# Changing an antibody Fv against a DrrA1-3-like domain protein

The target was the daunorubicin resistance ATP-binding protein DrrA1-3-like C-terminal domain-containing protein from Nitrososphaerota.

Target sequence: MDLGKIVAEGSPEDLKNRYGPKAVIDVELSKPPEEPEVVVEKVKQYASGDGVIYRNGGLRVHVNDPDIASPKIVSEMVGMGVGLKTLKITTPTLEDVFLRLTGRRLIEE

Starting Fv, numbered sequentially along each chain: VH: QVQLQESGAELVRPGASVKLSCKASGYSFDAHYMNWVKQRPGQGLEWIGNIWPGDGDKNYNQKFKDKATLTVDKSSNTAYIQLSSPTSEDSAVYYCTRRYKKVHYWGQGTTLTVSA VL: DIQLTQSPALMSASPGEKVTMTCSASSSVGRIYWYQQKPRSSPKPWIYLTSPSVSGVPARFSGSGSGTSYSLTISSMEAEDAATYYCQQVGGQKSTFGGGTKLELK

Here is the predicted structure of the unmutated complex.
Amino acid sequence: MDLGKIVAEGSPEDLKNRYGPKAVIDVELSKPPEEPEVVVEKVKQYASGDGVIYRNGGLRVHVNDPDIASPKIVSEMVGMGVGLKTLKITTPTLEDVFLRLTGRRLIEE
Amino acid sequence: QVQLQESGAELVRPGASVKLSCKASGYSFDAHYMNWVKQRPGQGLEWIGNIWPGDGDKNYNQKFKDKATLTVDKSSNTAYIQLSSPTSEDSAVYYCTRRYKKVHYWGQGTTLTVSA
Amino acid sequence: DIQLTQSPALMSASPGEKVTMTCSASSSVGRIYWYQQKPRSSPKPWIYLTSPSVSGVPARFSGSGSGTSYSLTISSMEAEDAATYYCQQVGGQKSTFGGGTKLELK
């Protein structure tokens, strides 16, 4: 609907299922890594698209299957010597899906 | 303003333990890694290791794991590198360094000479 | 531990020439830092996180690369650019320097 055209059609649940990542993994670190961008690059291989954000001493990772991705992310971070404090898995909201669709469409236009 | 003030030049005999210092100012010492770098005359840079002053956690280059010991004194904002059983191979300039965002801070370097 | 190989170890360039030097990693790294060092001086940060230059670095310097292959380019050599250049990778908790490229004025 953004950009004067229908971007996608379906119920809110259909849109989340088709266009959104299936889960978000939020990781809190015990201390900042010396170079956060290296950690982001390594974790991206397990994310949906390039869906890794480093903020406030933590990572937000968008994934398609948290049961597959979470142990791989943990293993990668442990291998890098990065201390994890907490790990939480949540379901992305419809707002996350719309922002991804509209933001990308606005930028691309 | 961030400053890293290293100790003065040292001349030691082989086998005599030596401890070099790096006094930090202008930032929160406990909340940033401190790194040590070695450079032999006419040679390249070698990363020795780092320490997190907040809890004393250390990471070493495998080459230096049995040679160097990194410590801190939080009350004086000072980082130390101690070299065990120095040999002529340990004669070098030693730098302490710290990253903060886009800026890397380097001490002026301490020249260590290990003589016969 | 990751090894960084810089090539060439030694090179010369005349004023105005384009200069390119490389830094190769033994396995994929995320980002590379570059340092300039002149005799009797400590290394100066030059390029951070692969491409952005440190404040005060002339616009003629640029960095690029990804994975295992990185480069530093000087678009037009100046006499003051004669120095030794080092690359550095920073992993999660450990770091490595390359062996350096000495750039001389021809």
């Amino acid at each position: 609907m953004d950009l004067g055209k229908i971007v996608a059609e379906g119920s809110p649940e259909d849109l989340k299922n088709r266009y959104g990542p299936k889960a978000v993994i939020d990781v809190e670190l015990s201390k900042p890594p010396e170079e956060p961008e290296v950690v982001v690059e390594k974790v991206k291989q397990y994310a949906s698209g390039d869906g890794v954000i480093y903020r406030n001493g933590g990572l937000r990772v968008h994934v398609n299957d948290p049961d597959i991705a979470s142990p791989k992310i943990v293993s990668e971070m442990v291998g890098m010597g990065v201390g994890l404090k907490t790990l939480k898995i949540t379901t992305p909201t419809l707002e996350d899906v719309f922002l991804r669709l509209t933001g990308r469409r606005l930028i691309e236009e | 303003q961030v400053q890293l003030q290293e100790s003065g030049a040292e001349l030691v005999r082989p086998g005599a333990s030596v401890k070099l210092s790096c006094k930090a100012s202008g930032y929160s010492f406990d909340a940033h890694y401190m790194n040590w770098v070695k450079q032999r005359p006419g040679q390249g840079l070698e990363w020795i290791g780092n320490i997190w002053p907040g809890d004393g956690d250390k990471n070493y280059n495998q080459k230096f794991k049995d040679k160097a010991t990194l410590t801190v004194d939080k009350s004086s904002n000072t980082a130390y590198i101690q070299l065990s059983s120095p040999t002529s191979e340990d004669s070098a300039v030693y730098y302490c360094t710290r990253r903060y965002k886009k800026v890397h801070y380097w001490g002026q370097g301490t020249t260590l000479t290990v003589s016969a | 531990d990751i090894q960084l190989t810089q090539s060439p170890a030694l090179m010369s360039a005349s004023p105005g020439e384009k200069v390119t030097m490389t830094c190769s990693a033994s396995s994929s790294v995320g980002r590379i830092y570059w340092y300039q060092q002149k005799p009797r001086s400590s290394p100066k940060p030059w390029i951070y996180l692969t491409s952005p230059s440190v404040s005060g670095v002339p616009a003629r310097f640029s960095g690029s690369g990804s994975g295992t292959s990185y480069s530093l380019t000087i678009s037009s050599m100046e006499a003051e650019d004669a120095a030794t250049y080092y690359c550095q990778q920073v992993g999660g908790q450990k770091s490595t320097f390359g062996g350096g490229t000495k750039l001389e004025l021809k």

All structures and binding effects described here were computed, and none were measured.

## Step 1: Light-chain G30A

Light-chain G30A left predicted binding about the same. In CDR-L1, alanine rested against the target's helical Val38 and Glu41, which glycine had only grazed. The extra contact brought no clear benefit, so the starting design remained the parent sequence, the best so far and the basis for the next change.

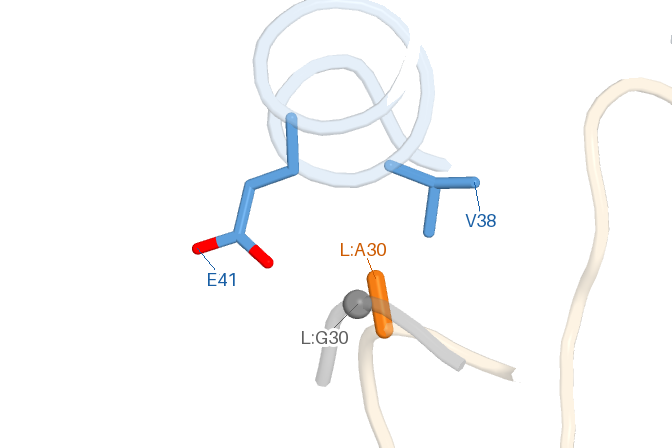
Light-chain G30A beside target Val38 and Glu41, with the old side chain gray, the new one orange and target residues blue. Here and below, any dashes link polar atoms that lie close in one sampled model; a bond that most other predictions lack is treated as absent in the text.

## Step 2: Light-chain L49W

Light-chain L49W underperformed in silico and was dropped. The CDR-L2 leucine had lain against target Glu35 and Glu37. Tryptophan may have been too bulky there, but it could not be placed reliably.

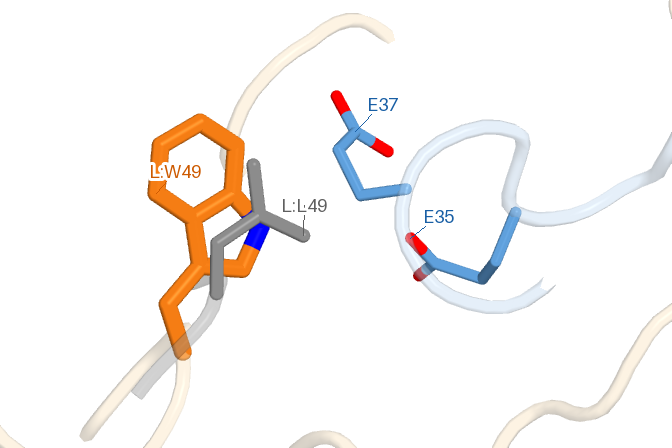
Light-chain L49W with target Glu35 and Glu37.

## Step 3: Heavy-chain Y33H/N35D/W52V

Heavy-chain Y33H/N35D/W52V gave a poorer predicted binder and was discarded. In the parent sequence, heavy-chain Tyr33 touched target Glu34, heavy-chain Asn35 hydrogen-bonded to it, and heavy-chain Trp52 covered target Lys31 and Pro32. The variant's pose was uncertain. Smaller side chains and an acid near a glutamate were both plausible costs.

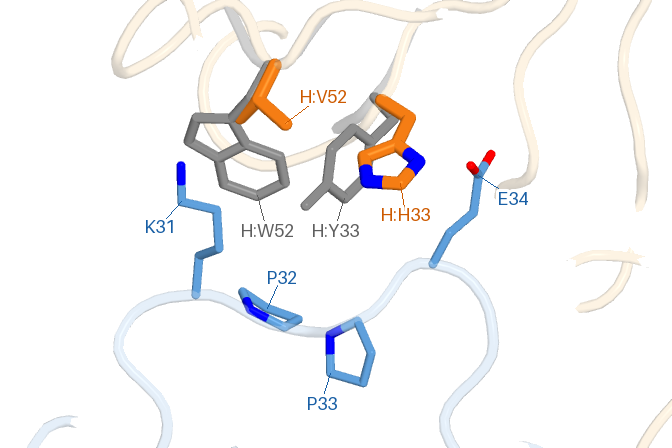
Heavy-chain Y33H/W52V, laid onto the earlier pose, with target Lys31 through Glu34.

## Step 4: Light-chain R31A/S95R

Light-chain R31A/S95R outperformed the parent sequence by a wide margin in silico and replaced it. Light-chain Arg31 had formed salt bridges with target Glu37 and Glu41, whereas alanine merely brushed target Val38. In CDR-L3, Ser95 had lacked a steady partner, but arginine bridged to the target's loop residues Glu34 and Glu35. Heavy-chain Arg99 and Lys102 gained packing on target Glu34 and Glu37 respectively, while light-chain Tyr33 lost its hydrogen bond to target Glu35.

Positive charge may have been more useful at the acidic loop than at the helix, although neither change was tested alone.

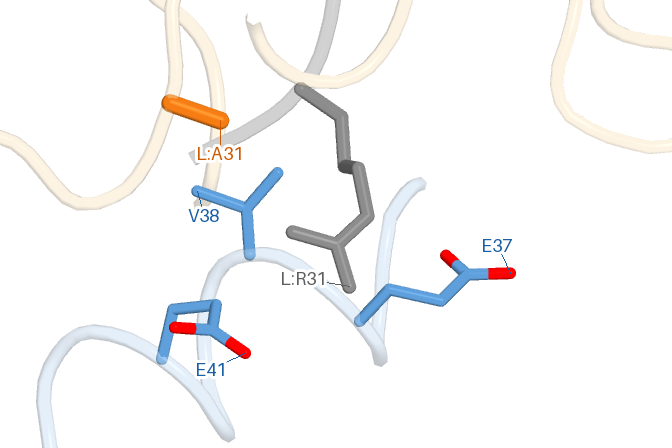
Light-chain R31A with target Glu37, Val38 and Glu41.

## Step 5: Heavy-chain Y33V/D57Y

Heavy-chain Y33V/D57Y was predicted to bind far worse and was not kept. Valine preserved contact with target Glu34 and added a backbone hydrogen bond, but heavy-chain Asn35 lost its bond to that glutamate. In CDR-H2, tyrosine scarcely reached target Lys31, with which aspartate had formed a salt bridge. Either polar loss could have contributed.

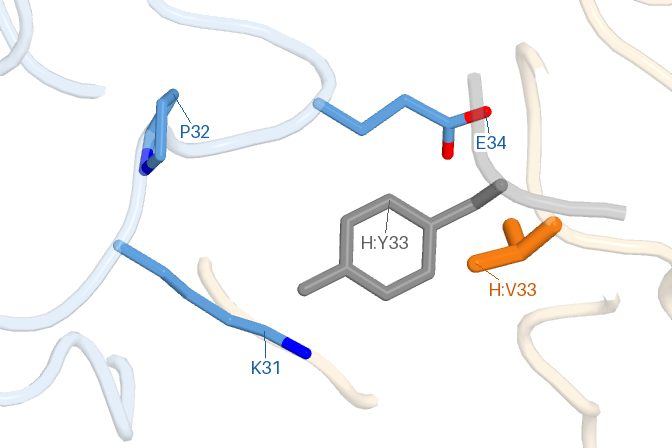
Heavy-chain Y33V with target Lys31, Pro32 and Glu34.

## Step 6: Light-chain Q93L

Light-chain Q93L was computed to be favorable and joined the parent sequence. The CDR-L3 glutamine had hydrogen-bonded to the backbone of target Met80 and Gly81. Leucine instead settled against target Gly79, bonding backbone to backbone. Light-chain Gly91 took over from light-chain Ser28 in making a backbone hydrogen bond to target Lys42. Since a leucine side chain cannot hydrogen-bond, the gain may have come from reseating the loop.

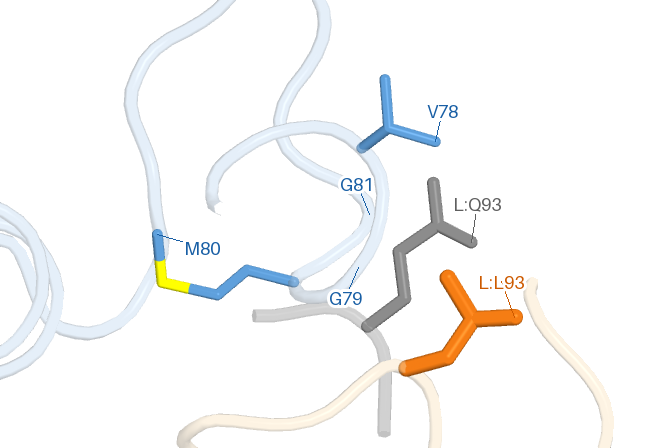
Light-chain Q93L with target Val78 through Gly81, the old binder laid onto the new pose.

## Step 7: Light-chain G30A/G92Y

Light-chain G30A/G92Y underperformed in silico, leaving the parent sequence in place. Both glycines had made only faint contact. Alanine now met target Val38 and tyrosine met target Met80, but light-chain Gly91 lost its bond to target Lys42. The added packing apparently did not offset the disturbance.

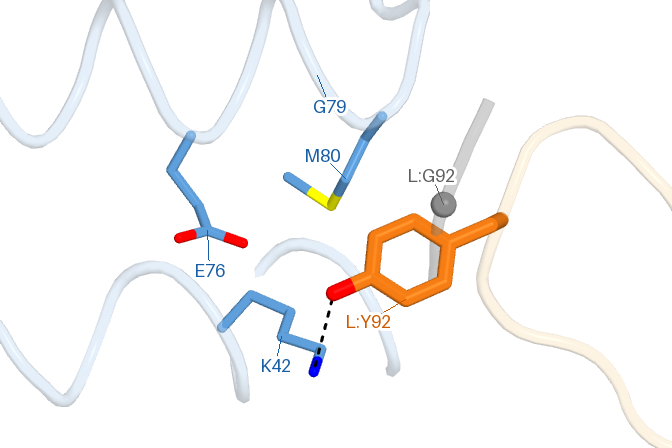
Light-chain G92Y with target Lys42, Glu76, Gly79 and Met80.

## Step 8: Heavy-chain Y33T/N35F and light-chain L49F

Heavy-chain Y33T/N35F with light-chain L49F made a much poorer predicted binder and was set aside. At target Glu34, threonine supplied hydrogen bonding in place of packing, while heavy-chain Phe35 did the reverse. Light-chain Phe49 extended beyond target Glu37 to Val38 and Glu41.

Meanwhile, light-chain Arg95 lost its salt bridge to target Glu34, and CDR-L3 lost backbone bonds to target Lys42 and Gly79. Setting a nonpolar ring against a carboxylate may have been part of the cost.

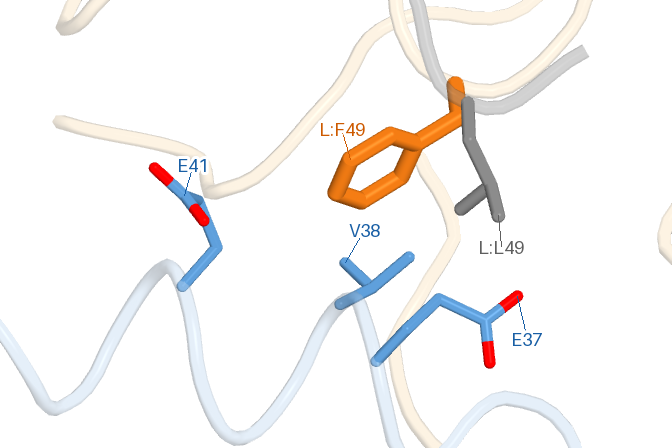
Light-chain L49F with target Glu37, Val38 and Glu41.

## Step 9: Heavy-chain D57R and light-chain S28K

Heavy-chain D57R with light-chain S28K was computed to be roughly neutral and was not adopted. Target Lys31 lost its salt bridges to heavy-chain Asp55 and Asp57, but lay against the new arginine and hydrogen-bonded to heavy-chain Asn59, which perhaps compensated. Light-chain Lys28, like the serine before it, hardly touched the target.

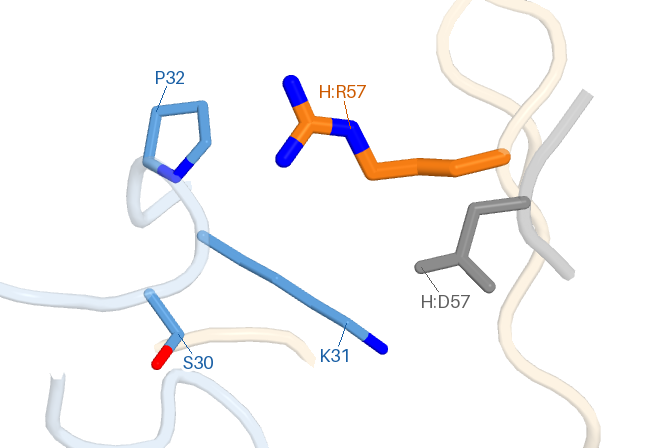
Heavy-chain D57R with target Ser30, Lys31 and Pro32.

## Step 10: Light-chain G30Q/R95Y

With light-chain G30Q/R95Y, the Fv was predicted to bind far worse, and the parent sequence stood. Tyrosine removed the charge that had paired with target Glu34 and Glu35, a likely penalty. Glutamine also added bulk where glycine had skimmed target Glu41 and Lys42. No dependable pose emerged to support either explanation.

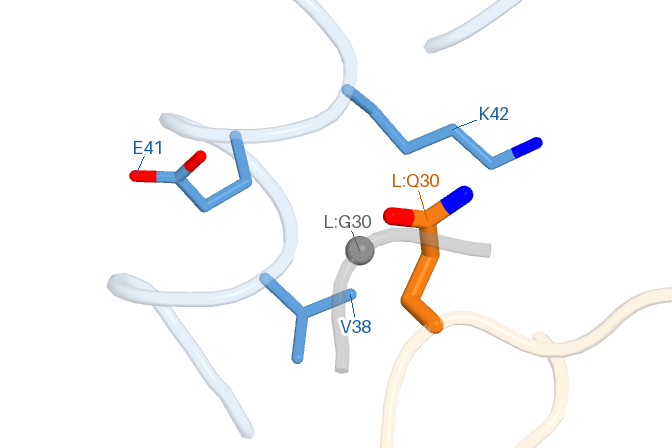
Light-chain G30Q with target Val38, Glu41 and Lys42.

## Step 11: Heavy-chain Y33W/W52Y and light-chain G92Y

Heavy-chain Y33W/W52Y with light-chain G92Y produced a better predicted binder, which became the parent sequence. Heavy-chain Trp33 kept the contact with target Glu34, reached target Lys31 and hydrogen-bonded to the backbone of target Pro32. Heavy-chain Tyr52 lay against that same lysine, which tryptophan had only grazed. Light-chain Tyr92 turned a faint contact with target Lys42 into packing and a hydrogen bond. Target Glu35 exchanged its salt bridge with light-chain Arg95 for one with heavy-chain Arg99 and regained its bond to light-chain Tyr33.

Polar aromatics plausibly suited these lysines, since a ring can cover the hydrocarbon stem while still offering a hydrogen bond. No single change could take the credit, and G92Y had made different contacts in step 7.

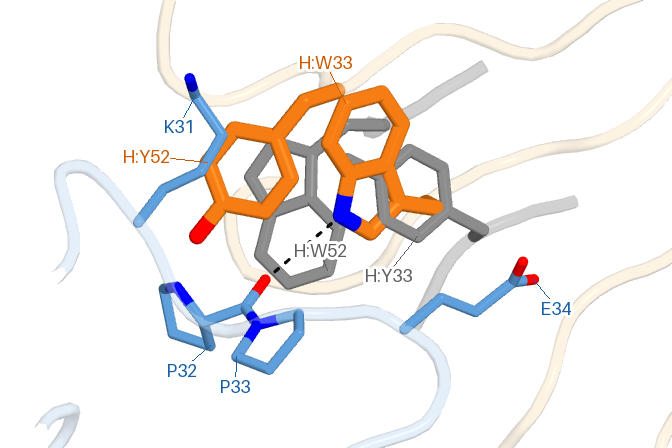
Heavy-chain Y33W/W52Y with target Lys31 through Glu34.

## Step 12: Heavy-chain H104Y and light-chain G30A

Heavy-chain H104Y with light-chain G30A was computed to be unfavorable and was dropped. The CDR-H3 tyrosine retained histidine's hydrogen bond to target Glu35 and added contact with target Glu34, while alanine met target Val38 and Glu41. However, heavy-chain Arg99 and light-chain Tyr33 lost their polar links to target Glu35, suggesting that the larger ring displaced useful partners.

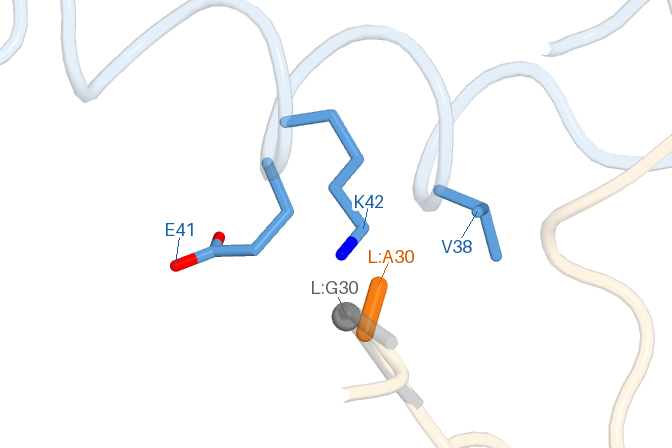
Light-chain G30A with target Val38, Glu41 and Lys42.

## Step 13: Heavy-chain H104Y and light-chain V90G

Pairing heavy-chain H104Y with light-chain V90G underperformed in silico, and neither was kept. Tyrosine pressed against target Glu34 and Glu35, while glycine gave up most of valine's contact with the latter. Heavy-chain Arg99 and light-chain Tyr33 again lost their polar links to that glutamate, consistent with crowding by the new ring.

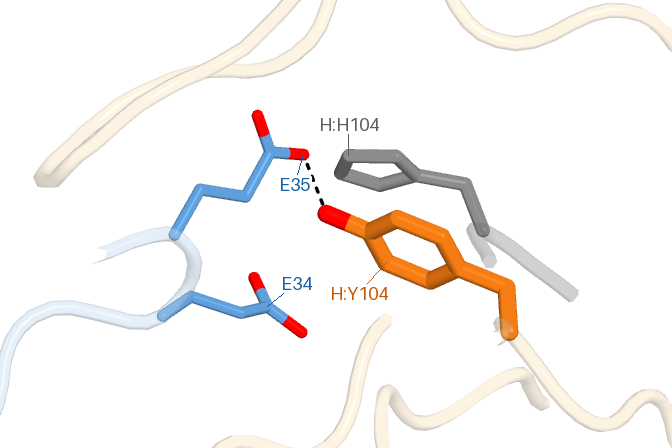
Heavy-chain H104Y with target Glu34 and Glu35.

## Step 14: Light-chain V90G

On its own, light-chain V90G gave a poorer predicted binder and was rejected. Its contact with target Glu35 faded, heavy-chain Arg99 lost its salt bridge to that residue, and light-chain Gly91 lost its bond to target Lys42. The branched valine probably both supported the glutamate and steadied CDR-L3.

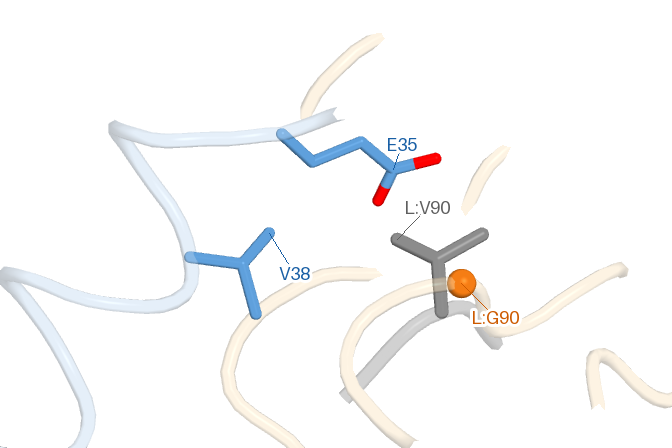
Light-chain V90G with target Glu35 and Val38.

## Step 15: Light-chain G30A/S53L

Light-chain G30A/S53L was predicted to bind worse and was not carried forward. Position 53, in CDR-L2, had no lasting target contact before or after. Alanine leaned on target Val38 and Glu41, and the bond from light-chain Gly91 to target Lys42 disappeared, perhaps because the methyl group shifted the fit against the helix.

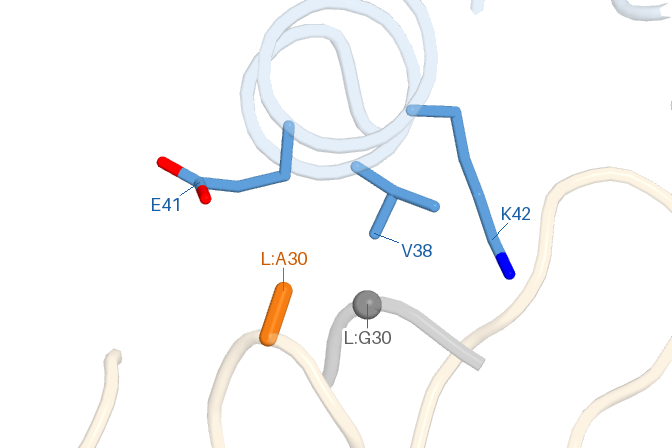
Light-chain G30A near target Val38, Glu41 and Lys42.

## Step 16: Light-chain S53L

Light-chain S53L alone roughly matched the parent sequence in silico and was left out. Neither serine nor leucine engaged the target steadily. This pointed to G30A as the likelier cost in step 15, despite its neutrality in the starting design.

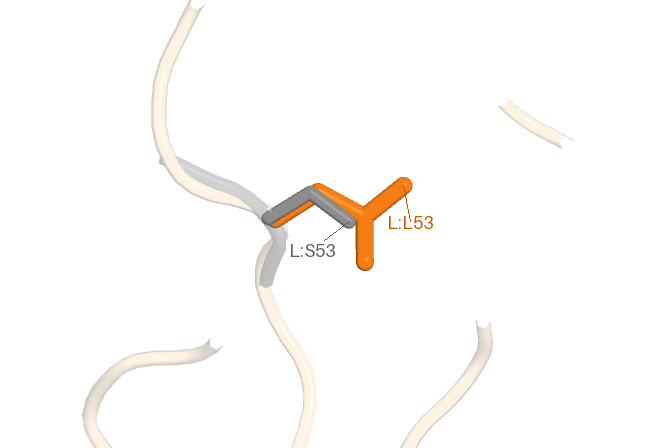
Light-chain S53L, with no target residue close enough to draw.

## Step 17: Heavy-chain F29S and light-chain G30A

Heavy-chain F29S with light-chain G30A was computed to be unfavorable and was discarded. Heavy-chain position 29 had no steady target partner with either residue, so contacts did not explain any effect it had. Alanine moved against target Val38 and Lys42, and light-chain Gly91 again lost its bond to that lysine.

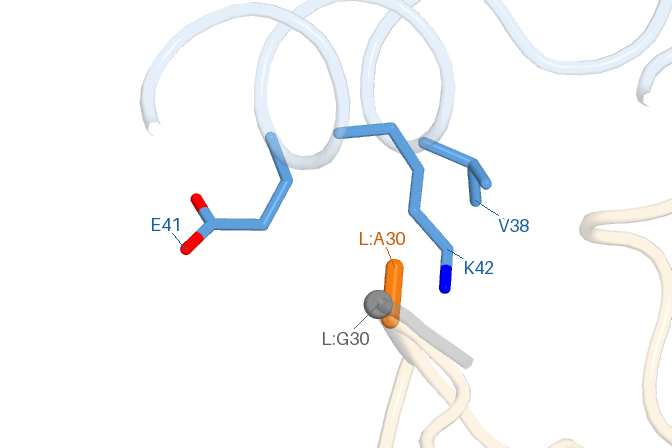
Light-chain G30A alongside target Val38, Glu41 and Lys42.

## Step 18: Heavy-chain H104Y and light-chain G30A/V90G

Heavy-chain H104Y with light-chain G30A/V90G underperformed in silico, so the parent sequence stayed. Tyrosine added packing at target Glu34 and Glu35, as did alanine at target Val38 and Glu41, while glycine withdrew from target Glu35. The links from heavy-chain Arg99 to target Glu35 and from light-chain Gly91 to target Lys42 both broke. Once more, polar losses seemed to outweigh new packing.

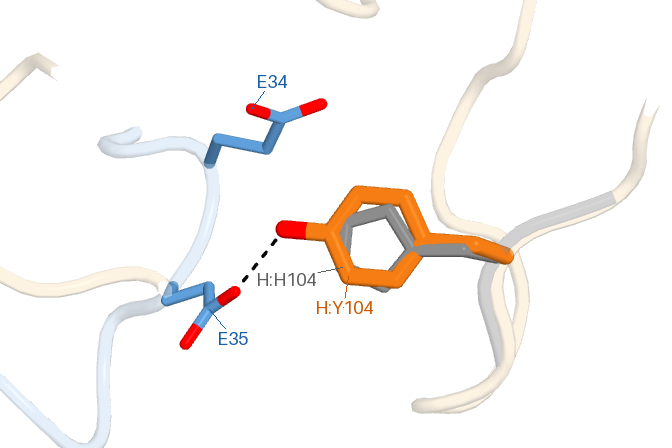
Heavy-chain H104Y with target Glu34 and Glu35, the old binder laid onto the new pose.

## The resulting design and what the target wants

The best design came from step 11 and carried heavy-chain Y33W/W52Y and light-chain R31A/G92Y/Q93L/S95R. It was predicted to bind far better than the start, with moderate confidence in the modelled interface.

Final Fv: VH: QVQLQESGAELVRPGASVKLSCKASGYSFDAHWMNWVKQRPGQGLEWIGNIYPGDGDKNYNQKFKDKATLTVDKSSNTAYIQLSSPTSEDSAVYYCTRRYKKVHYWGQGTTLTVSA VL: DIQLTQSPALMSASPGEKVTMTCSASSSVGAIYWYQQKPRSSPKPWIYLTSPSVSGVPARFSGSGSGTSYSLTISSMEAEDAATYYCQQVGYLKRTFGGGTKLELK

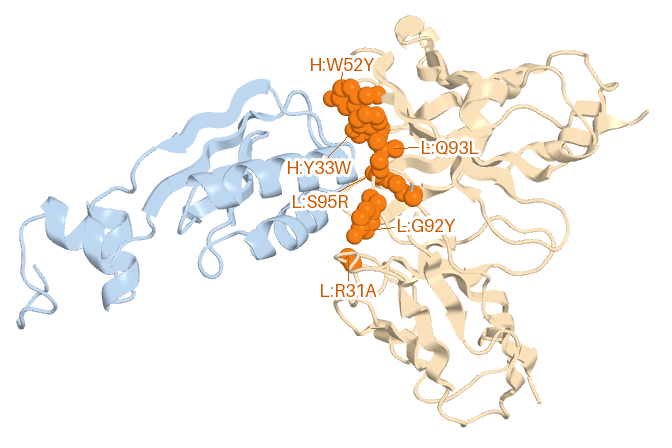
The final complex, with the target pale blue, the binder pale orange and side chains that differ from the start as orange spheres.

At the target's acidic Glu34, Glu35 and Glu37, the predictions favored arginines at light-chain 95 and heavy-chain 99. These were backed by hydrogen bonds from heavy-chain Asn35 and His104 and light-chain Tyr33, and by aliphatic packing from light-chain Leu49 and Val90.

At the target's lysines, they favored polar aromatics, tested as a set: heavy-chain Trp33 and Tyr52 at target Lys31, and light-chain Tyr92 at target Lys42. Heavy-chain Asp55 and Asp57 also paired with target Lys31, though those salt bridges appeared replaceable. Near target Gly79 and Gly81, light-chain Leu93 was preferred to glutamine.

The predictions argued against tryptophan at light-chain 49 and glycine at light-chain 90. They also disfavored combinations that shrank heavy-chain 33, replaced heavy-chain Asn35 or light-chain Arg95, or enlarged heavy-chain 104 or light-chain 30. Extra packing was generally disfavored when it cost the polar partners of target Glu34, Glu35 or Lys42.